# Reading the interface between a nanobody and a Bacillales protein

The starting design is a nanobody (VHH) that sits against a helical surface of its target, Group-specific protein from Bacillales. Every structure and outcome described here is a computed prediction, not a measurement.

Target: MNFEKIVNRVTEVIYEREPFLLERFGEQGKEKCREDNHHHMKHLETAYELNQSAFFTDYAVWLAGILNKHGMKTQHLIDNFEIIQAVLADDTDTAEKTEKFNLYLAESIAVLKGEPVKGGV

Starting design: QLQLVESGGGLVQAGGSLRLSCTASGRTGTMGWFRQGPGKEREFVASISWLGDSTYYADSVKGRFTISRDNAKNTLYLQMNSLKSEDTAVYYCAKSPHDFGAFLYYLEDAYDVWGKGTRVTVSS

A model of the two together, with the target as the first chain:
């Protein structure tokens, strides 16, 4: 799995969908977005190495909390994660690792949307 | 409870150098330096991710200060060169539970534990 390739592609897709980002943050903001996605990929890798989806889900909830306090919507983080999933679907290098990353992202997206993470009892 | 202890502050002449240290008592994510000058609000100085692969600097210190960390010693460093009177401040070490990127590094809310600070005075 080539993290640099994935992060570059994710960043390009984000900016293709959200023209406001270039207007508001400029080219410097695009580089910052790439750096943020590098950290998303590193946390996914750590969750995979630990075999613990909670490592990534806890990171996502913490990050959304900080973003909300500073006027950024949780939906922007959800959109970012969905773009990572789409880019990973085109990556054929490591099917098992890609499957786990997509699972961690899907679980985190569900939590961020306020969906139950445990069944009814 | 995790604690952060800064050291290395002091009096230095303009153009001089100092190295600040911050020892953590436990696991950290991103660590950073903030400073508060006389009569000013606390401001971001520099940050470094757990593995050191992401570093950020305030524009006012870029090229003069270098942040680093030694995870074997749980120690964060700030090498301050070409010091100016405007660098006079109390310098605070801070840490986050996670690594994070370019939109959070300057936000105090991203850091959950803070040291008590070390004073740096730059004389002209």
């Amino acid at each position: 799995m080539n993290f640099e390739k994935i992060v570059n592609r994710v960043t390009e897709v984000i900016y293709e969908r959200e023209p406001f980002l270039l207007e508001r943050f400029g080219e410097q903001g695009k580089e910052k977005c790439r750096e943020d996605n590098h950290h998303h990929m590193k946390h996914l890798e750590t969750a995979y190495e630990l075999n613990q989806s909670a490592f990534f889900t806890d990171y996502a909830v913490w990050l959304a909390g900080i973003l909300n306090k500073h006027g950024m919507k949780t939906q922007h983080l959800i959109d970012n994660f969905e773009i990572i999933q789409a880019v990973l679907a085109d990556d054929t290098d490591t099917a098992e690792k890609t499957e786990k990353f997509n699972l961690y992202l899907a679980e985190s997206i569900a939590v961020l949307k306020g969906e139950p993470v445990k069944g009814g009892v | 409870q995790l604690q952060l202890v800064e050291s290395g502050g002091g009096l230095v002449q303009a153009g001089g150098s100092l190295r600040l240290s911050c020892t953590a008592s436990g696991r950290t994510g991103t660590m950073g330096w903030f400073r508060q000058g006389p009569g000013k609000e606390r401001e971001f100085v520099a940050s470094i991710s757990w593995l050191g692969d992401s570093t950020y600097y305030a524009d006012s210190v870029k090229g003069r200060f270098t942040i680093s960390r030694d995870n074997a010693k749980n120690t964060l460093y700030l090498q301050m060169n070409s010091l100016k009177s405007e660098d006079t401040a109390v310098y605070y070490c801070a840490k986050s539970p996670h690594d994070f990127g370019a939109f959070l590094y300057y936000l105090e809310d991203a850091y959950d534990v803070w040291g008590k600070g070390t004073r740096v005075t730059v004389s002209s």

Residues are numbered sequentially along each chain, not by an antibody scheme. From the binder's CDR2 region, Asp53, Ser54 and Tyr56 hydrogen-bond to target His38, His39 and Glu35 respectively, and Asp53 forms a salt bridge with target Lys42.

The long CDR3 loop supplies the rest. Its Pro97, His98, Phe100 and Leu104 gather around target Trp62, its Ala102 and Phe103 lie by target Lys32 and Asp36, and its Leu107 and Asp109 meet target His70. Each step makes one substitution in the working design, the best binder so far, and is compared with it.

## CDR3 around target Trp62 and His70

The first step, S96R, puts a long, positive side chain in place of binder Ser96, which only grazes target Trp62. If this substitution is made, the binder is predicted to bind far worse. No reliable pose emerges, so crowding at the base of the loop is only a possible explanation.

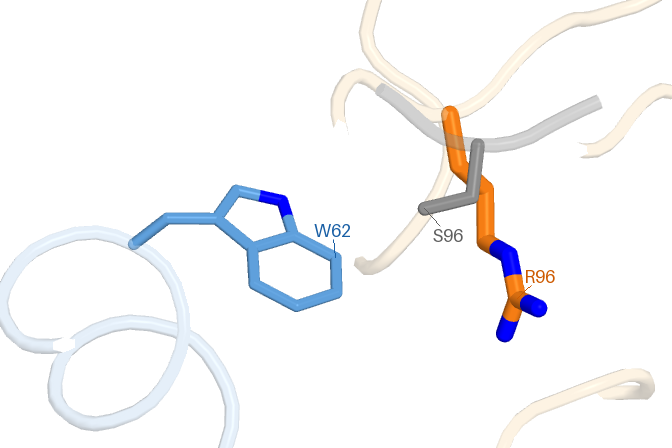
S96R beside target Trp62, with the old side chain in gray, the new one in orange and the target in blue. Only one of the repeated predictions is pictured each time, with dashes for its possible hydrogen bonds; the description keeps to bonds found in a majority of the models.

Binder Leu107 rests against target His70, and L107S makes it small and polar. The model says this weakens the interface. The variant cannot be placed with confidence, though serine would plausibly cover less of the histidine ring.

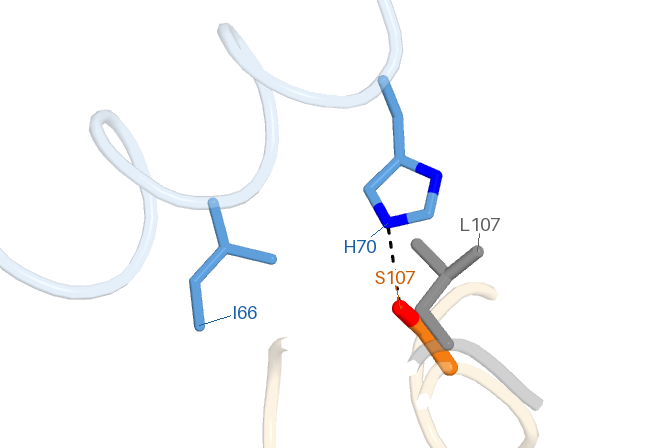
L107S with target Ile66 and His70.

D99Y gives an aromatic ring to binder position 99, where aspartate lightly touches target His39, His43, Tyr59 and Trp62. With it, the binder's predicted hold loosens greatly. The pose is uncertain, so contacts cannot explain the loss.

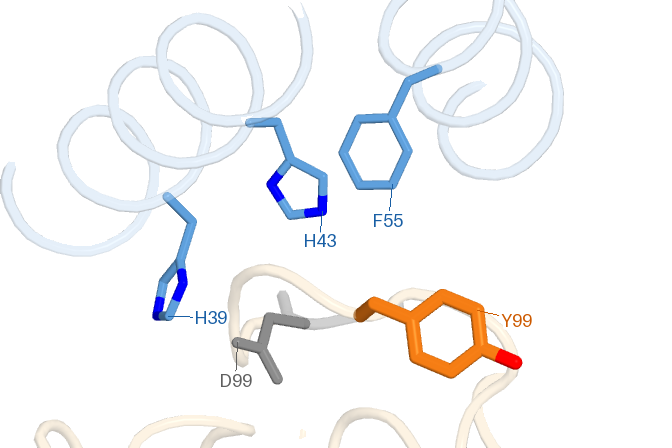
D99Y laid onto the earlier design's pose, with target His39, His43 and Phe55.

Next door, binder His98 packs against target Tyr59 and Trp62, and H98Y exchanges its ring for a larger one. The computed result is much tighter binding. Tyr98 keeps both partners and also reaches target His43 and Phe55. Filling this aromatic cluster more fully probably outweighs the loss of a backbone hydrogen bond from binder Phe100 to target His39. H98Y enters the working design.

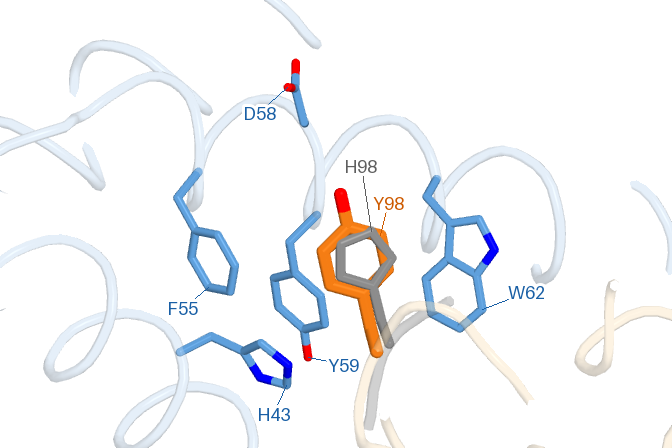
H98Y among target His43, Phe55, Asp58, Tyr59 and Trp62.

Binder Asp109 hydrogen-bonds to target His70, and D109S shortens it and removes its charge. Scored against the target, the variant shows a loss in predicted affinity. Ser109 still makes the hydrogen bond, which suggests that a carboxylate is the better partner here. Asp109 stays.

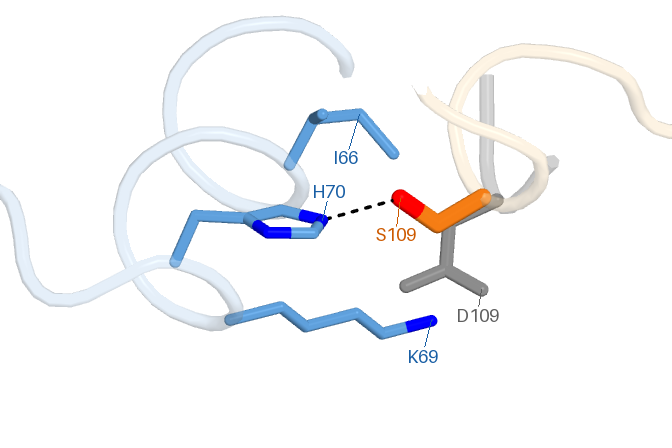
D109S with target Ile66, Lys69 and His70.

## CDR3 beside target Ile66 and Lys32

A110M lengthens binder Ala110, which just brushes target Trp62 and Ile66. This binder is predicted to underperform the working design by a wide margin. Met110 packs against both residues, but binder Leu104 leaves target Trp62 and Leu63 and meets target Leu67 instead. The methionine seems to gain its contacts by displacing a well-seated neighbour.

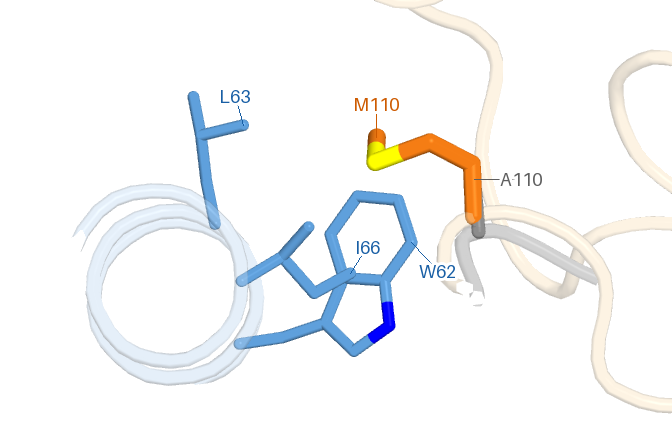
A110M with target Trp62, Leu63 and Ile66.

Binder Ala102 lies against target Lys32, and its backbone hydrogen-bonds to target Asp36. If A102Q is made, the binder is expected to bind far worse. Gln102 keeps those contacts and adds packing and a hydrogen bond with target Glu35, while binder Gly101 gains a backbone bond to target Asp36. These contacts do not explain the result, a reminder that more of them need not mean a better interface.

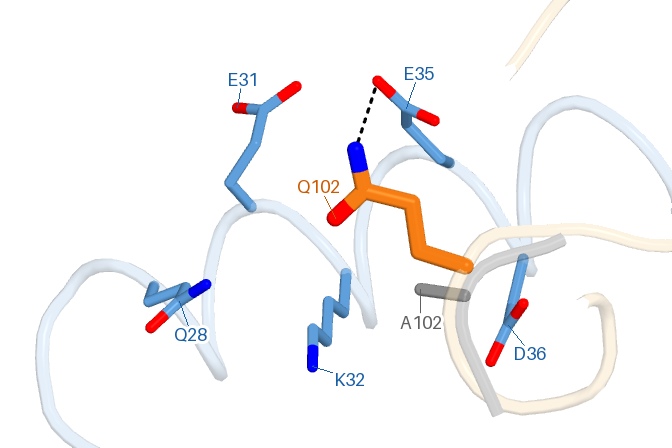
A102Q with target Gln28, Glu31, Lys32, Glu35 and Asp36.

A110L places a branched side chain where binder Ala110 skims target Trp62 and Ile66. The model says it weakens the interface severely. Leu110 packs against both, and binder Tyr98, Phe100 and Ala102 gain contacts, yet binder Leu104 again loses target Trp62 and Leu63. Two larger residues with the same side effect suggest that alanine leaves Leu104 the room it needs.

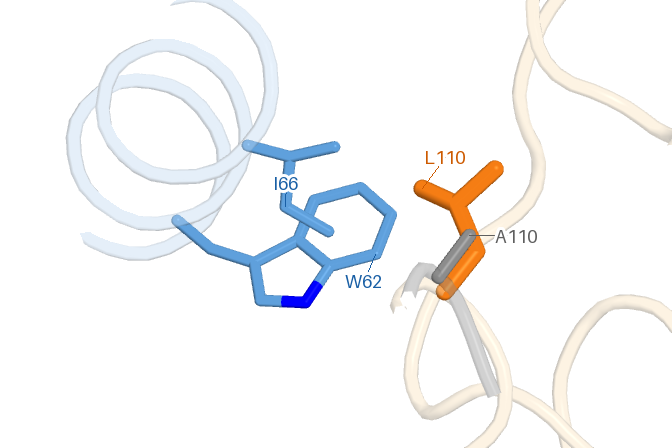
A110L with target Trp62 and Ile66.

D109L replaces binder Asp109, the hydrogen-bond partner of target His70, with a nonpolar residue of similar shape. The modelled hold on the target loosens sharply. Leu109 packs against target Ile66, the hydrogen bond disappears, and binder Leu104 comes off target Trp62 and Leu63. Both losses probably contribute.

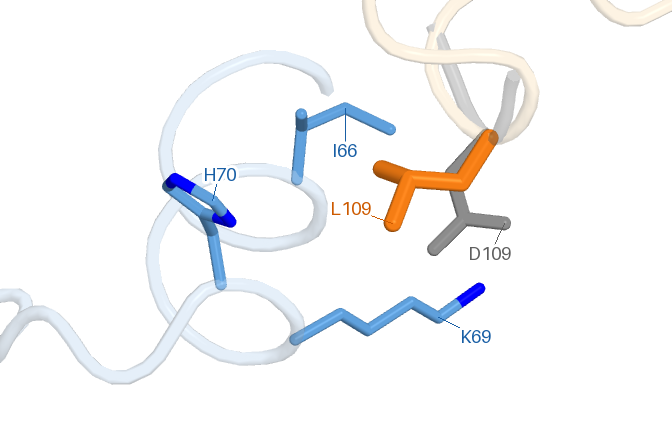
D109L with target Ile66, Lys69 and His70.

## CDR1 and CDR2

T30S removes a methyl group from binder Thr30, a CDR1 residue with no consistent target contact. Computed binding is tighter. Ser30 makes no steady contact either, so the interface offers no direct explanation, although an effect on loop shape is possible. The working design becomes H98Y+T30S.

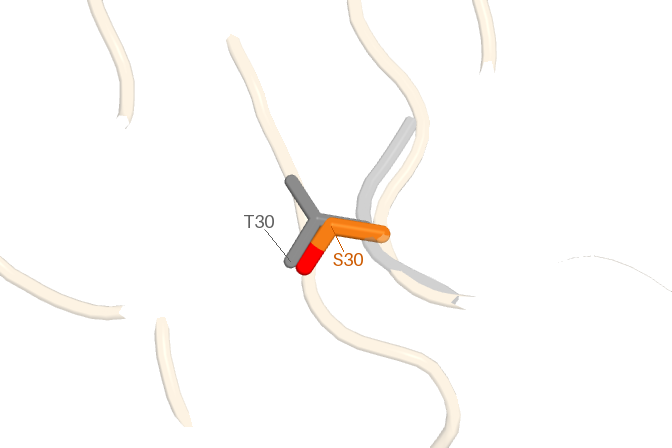
T30S, with no target residue near enough to be drawn.

In CDR2, binder Ser49 makes only glancing contact with target His39, and S49H puts a ring there. The variant shows a large loss in predicted affinity. His49 packs against target His39 and hydrogen-bonds to it, but binder Ser54 and Asp99 lose their contacts with that histidine, and binder Asp53 loses its bond to target His38. The ring appears to disrupt a network worth more than it adds.

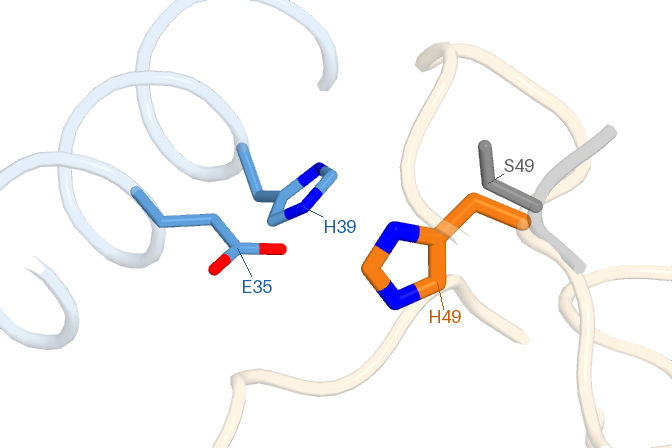
S49H with target Glu35 and His39.

## CDR3 at target His70 and Asp36

D109S is now made in the H98Y+T30S background, where binder Asp109 still bonds to target His70. This binder is predicted to fall short of the working design. As before, serine preserves the hydrogen bond, so the aspartate's charge or reach is the likely difference.

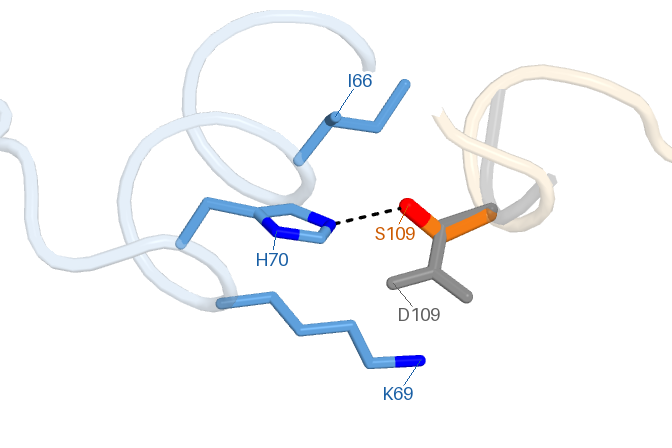
D109S beside target Ile66, Lys69 and His70.

Binder Phe103 leans on target Lys32 and Asp36, and F103S trades its ring for a hydroxyl. If this substitution is made, the binder is expected to bind better. Ser103 hydrogen-bonds to target Asp36 through both backbone and side chain, and binder Tyr56 regains packing against target Glu35. This charged patch seems better served by a small hydrogen-bond donor than by a hydrophobic ring. The working design becomes H98Y+T30S+F103S.

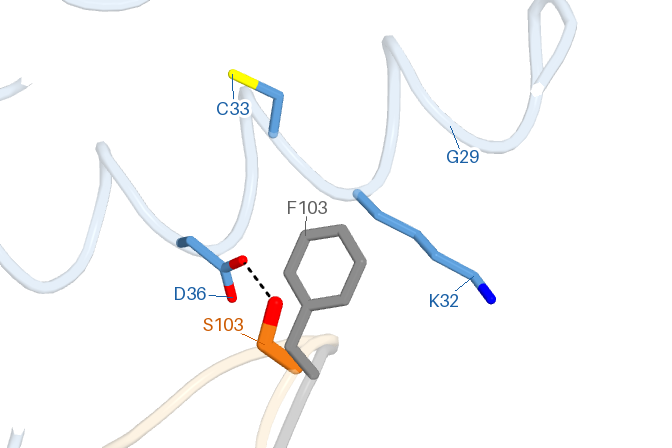
F103S with target Gly29, Lys32, Cys33 and Asp36.

Binder Ala102 now touches target Lys32 and Glu35 while keeping its backbone bond to target Asp36. The model says A102P weakens the interface. Pro102 retains the packing but loses the bond, as expected of a residue with no backbone NH. Binder Asp53, Tyr56 and Asp99 also lose contacts, and a new salt bridge from Asp99 to target Lys42 apparently cannot compensate.

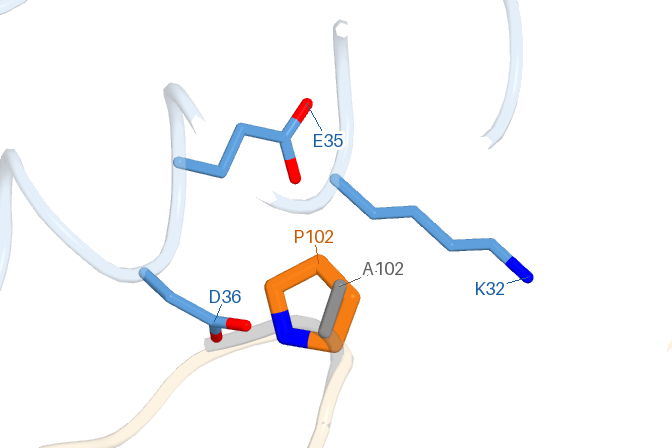
A102P with target Lys32, Glu35 and Asp36.

L107Q puts an amide where binder Leu107 covers target His70. With it, the predicted hold loosens. Gln107 keeps the packing and adds a hydrogen bond to that histidine, and binder Asp53 gains packing against target Lys42, so the contacts show no obvious defect. Since serine also fares worse, the position may prefer a nonpolar side chain.

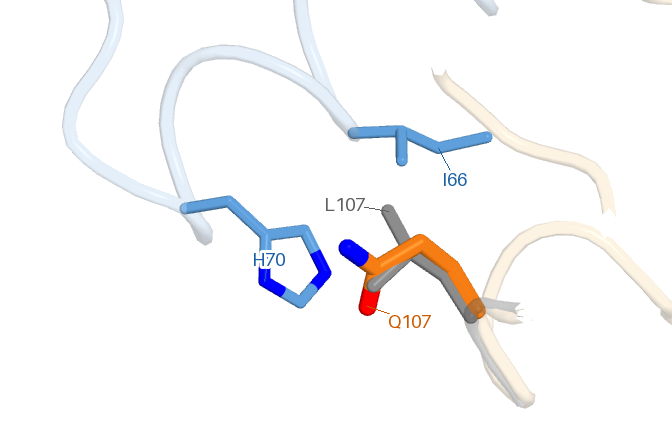
L107Q with target Ile66 and His70.

D109L is next made in H98Y+T30S+F103S, again replacing the binder aspartate that bonds to target His70. Computed binding is much weaker. Leu109 trades that bond for packing against target Ile66. This time binder Leu104 keeps its partners, while binder Asp53, Tyr56 and Asp99 lose contacts and Tyr98 and Asp99 gain others. The missing bond to target His70 is common to both backgrounds, making it a likely cause.

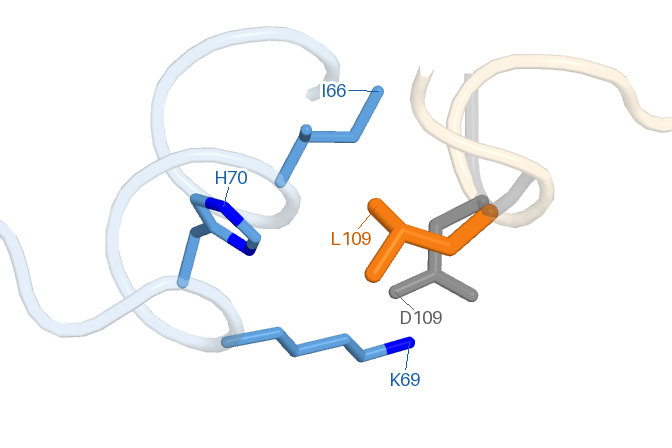
D109L beside target Ile66, Lys69 and His70.

A102L adds hydrophobic bulk at binder Ala102, which contacts target Lys32, Glu35 and Asp36. Scored against the target, it gives a large loss in predicted affinity. Leu102 extends its packing to target Glu31, but its backbone bond moves from target Asp36 to Glu35. Binder Asp53 loses target His38, and binder Ser54 and Asp99 lose target His39. Together with glutamine and proline, this suggests that the site suits a small residue with a free backbone NH.

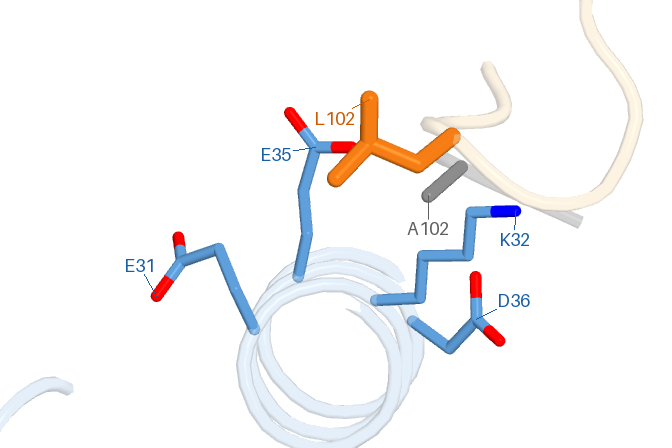
A102L with target Glu31, Lys32, Glu35 and Asp36.

## The whole interface

The best design in the series is H98Y+T30S+F103S. It is predicted to bind far better than the start, and its interface is modelled with confidence.

Final design: QLQLVESGGGLVQAGGSLRLSCTASGRTGSMGWFRQGPGKEREFVASISWLGDSTYYADSVKGRFTISRDNAKNTLYLQMNSLKSEDTAVYYCAKSPYDFGASLYYLEDAYDVWGKGTRVTVSS

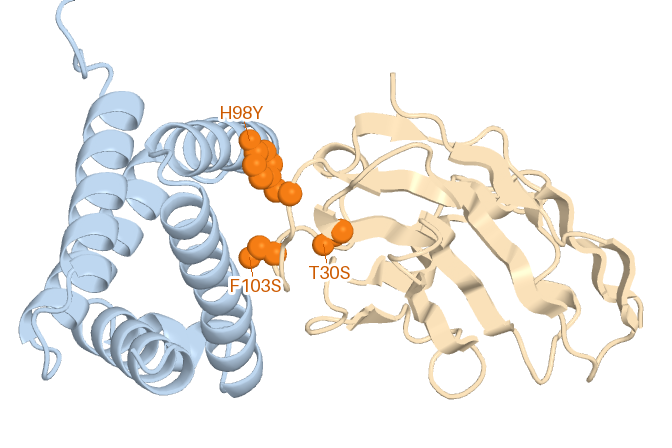
The final complex, with the target in pale blue, the binder in pale orange and the side chains that differ from the start as orange spheres.

The predictions favor a binder that matches each patch of this target with its own chemistry. Around target Trp62, that means aromatic and nonpolar packing from binder Pro97, Tyr98, Phe100 and Leu104, with the tyrosine extending to target His43 and Phe55. At target Asp36, it means small hydrogen-bonding residues: binder Ala102 through its backbone, and Ser103 through backbone and hydroxyl. Target His70 is best served by a nonpolar leucine at binder position 107 and a charged aspartate at 109. Binder Asp53, Ser54 and Tyr56 supply polar partners for target His38, His39 and Glu35, and serine is preferred to threonine at binder position 30 for reasons the contacts do not reveal.

The predictions disfavor bulk at binder positions 49, 102 and 110, proline at 102, polar replacements at 107 and loss of the carboxylate at 109. Arginine at 96 and tyrosine at 99 also fare poorly, though their poses are uncertain. On this surface, an added contact tends not to pay when it pulls binder Leu104 off target Trp62 and Leu63, or draws CDR2 away from target His38 and His39.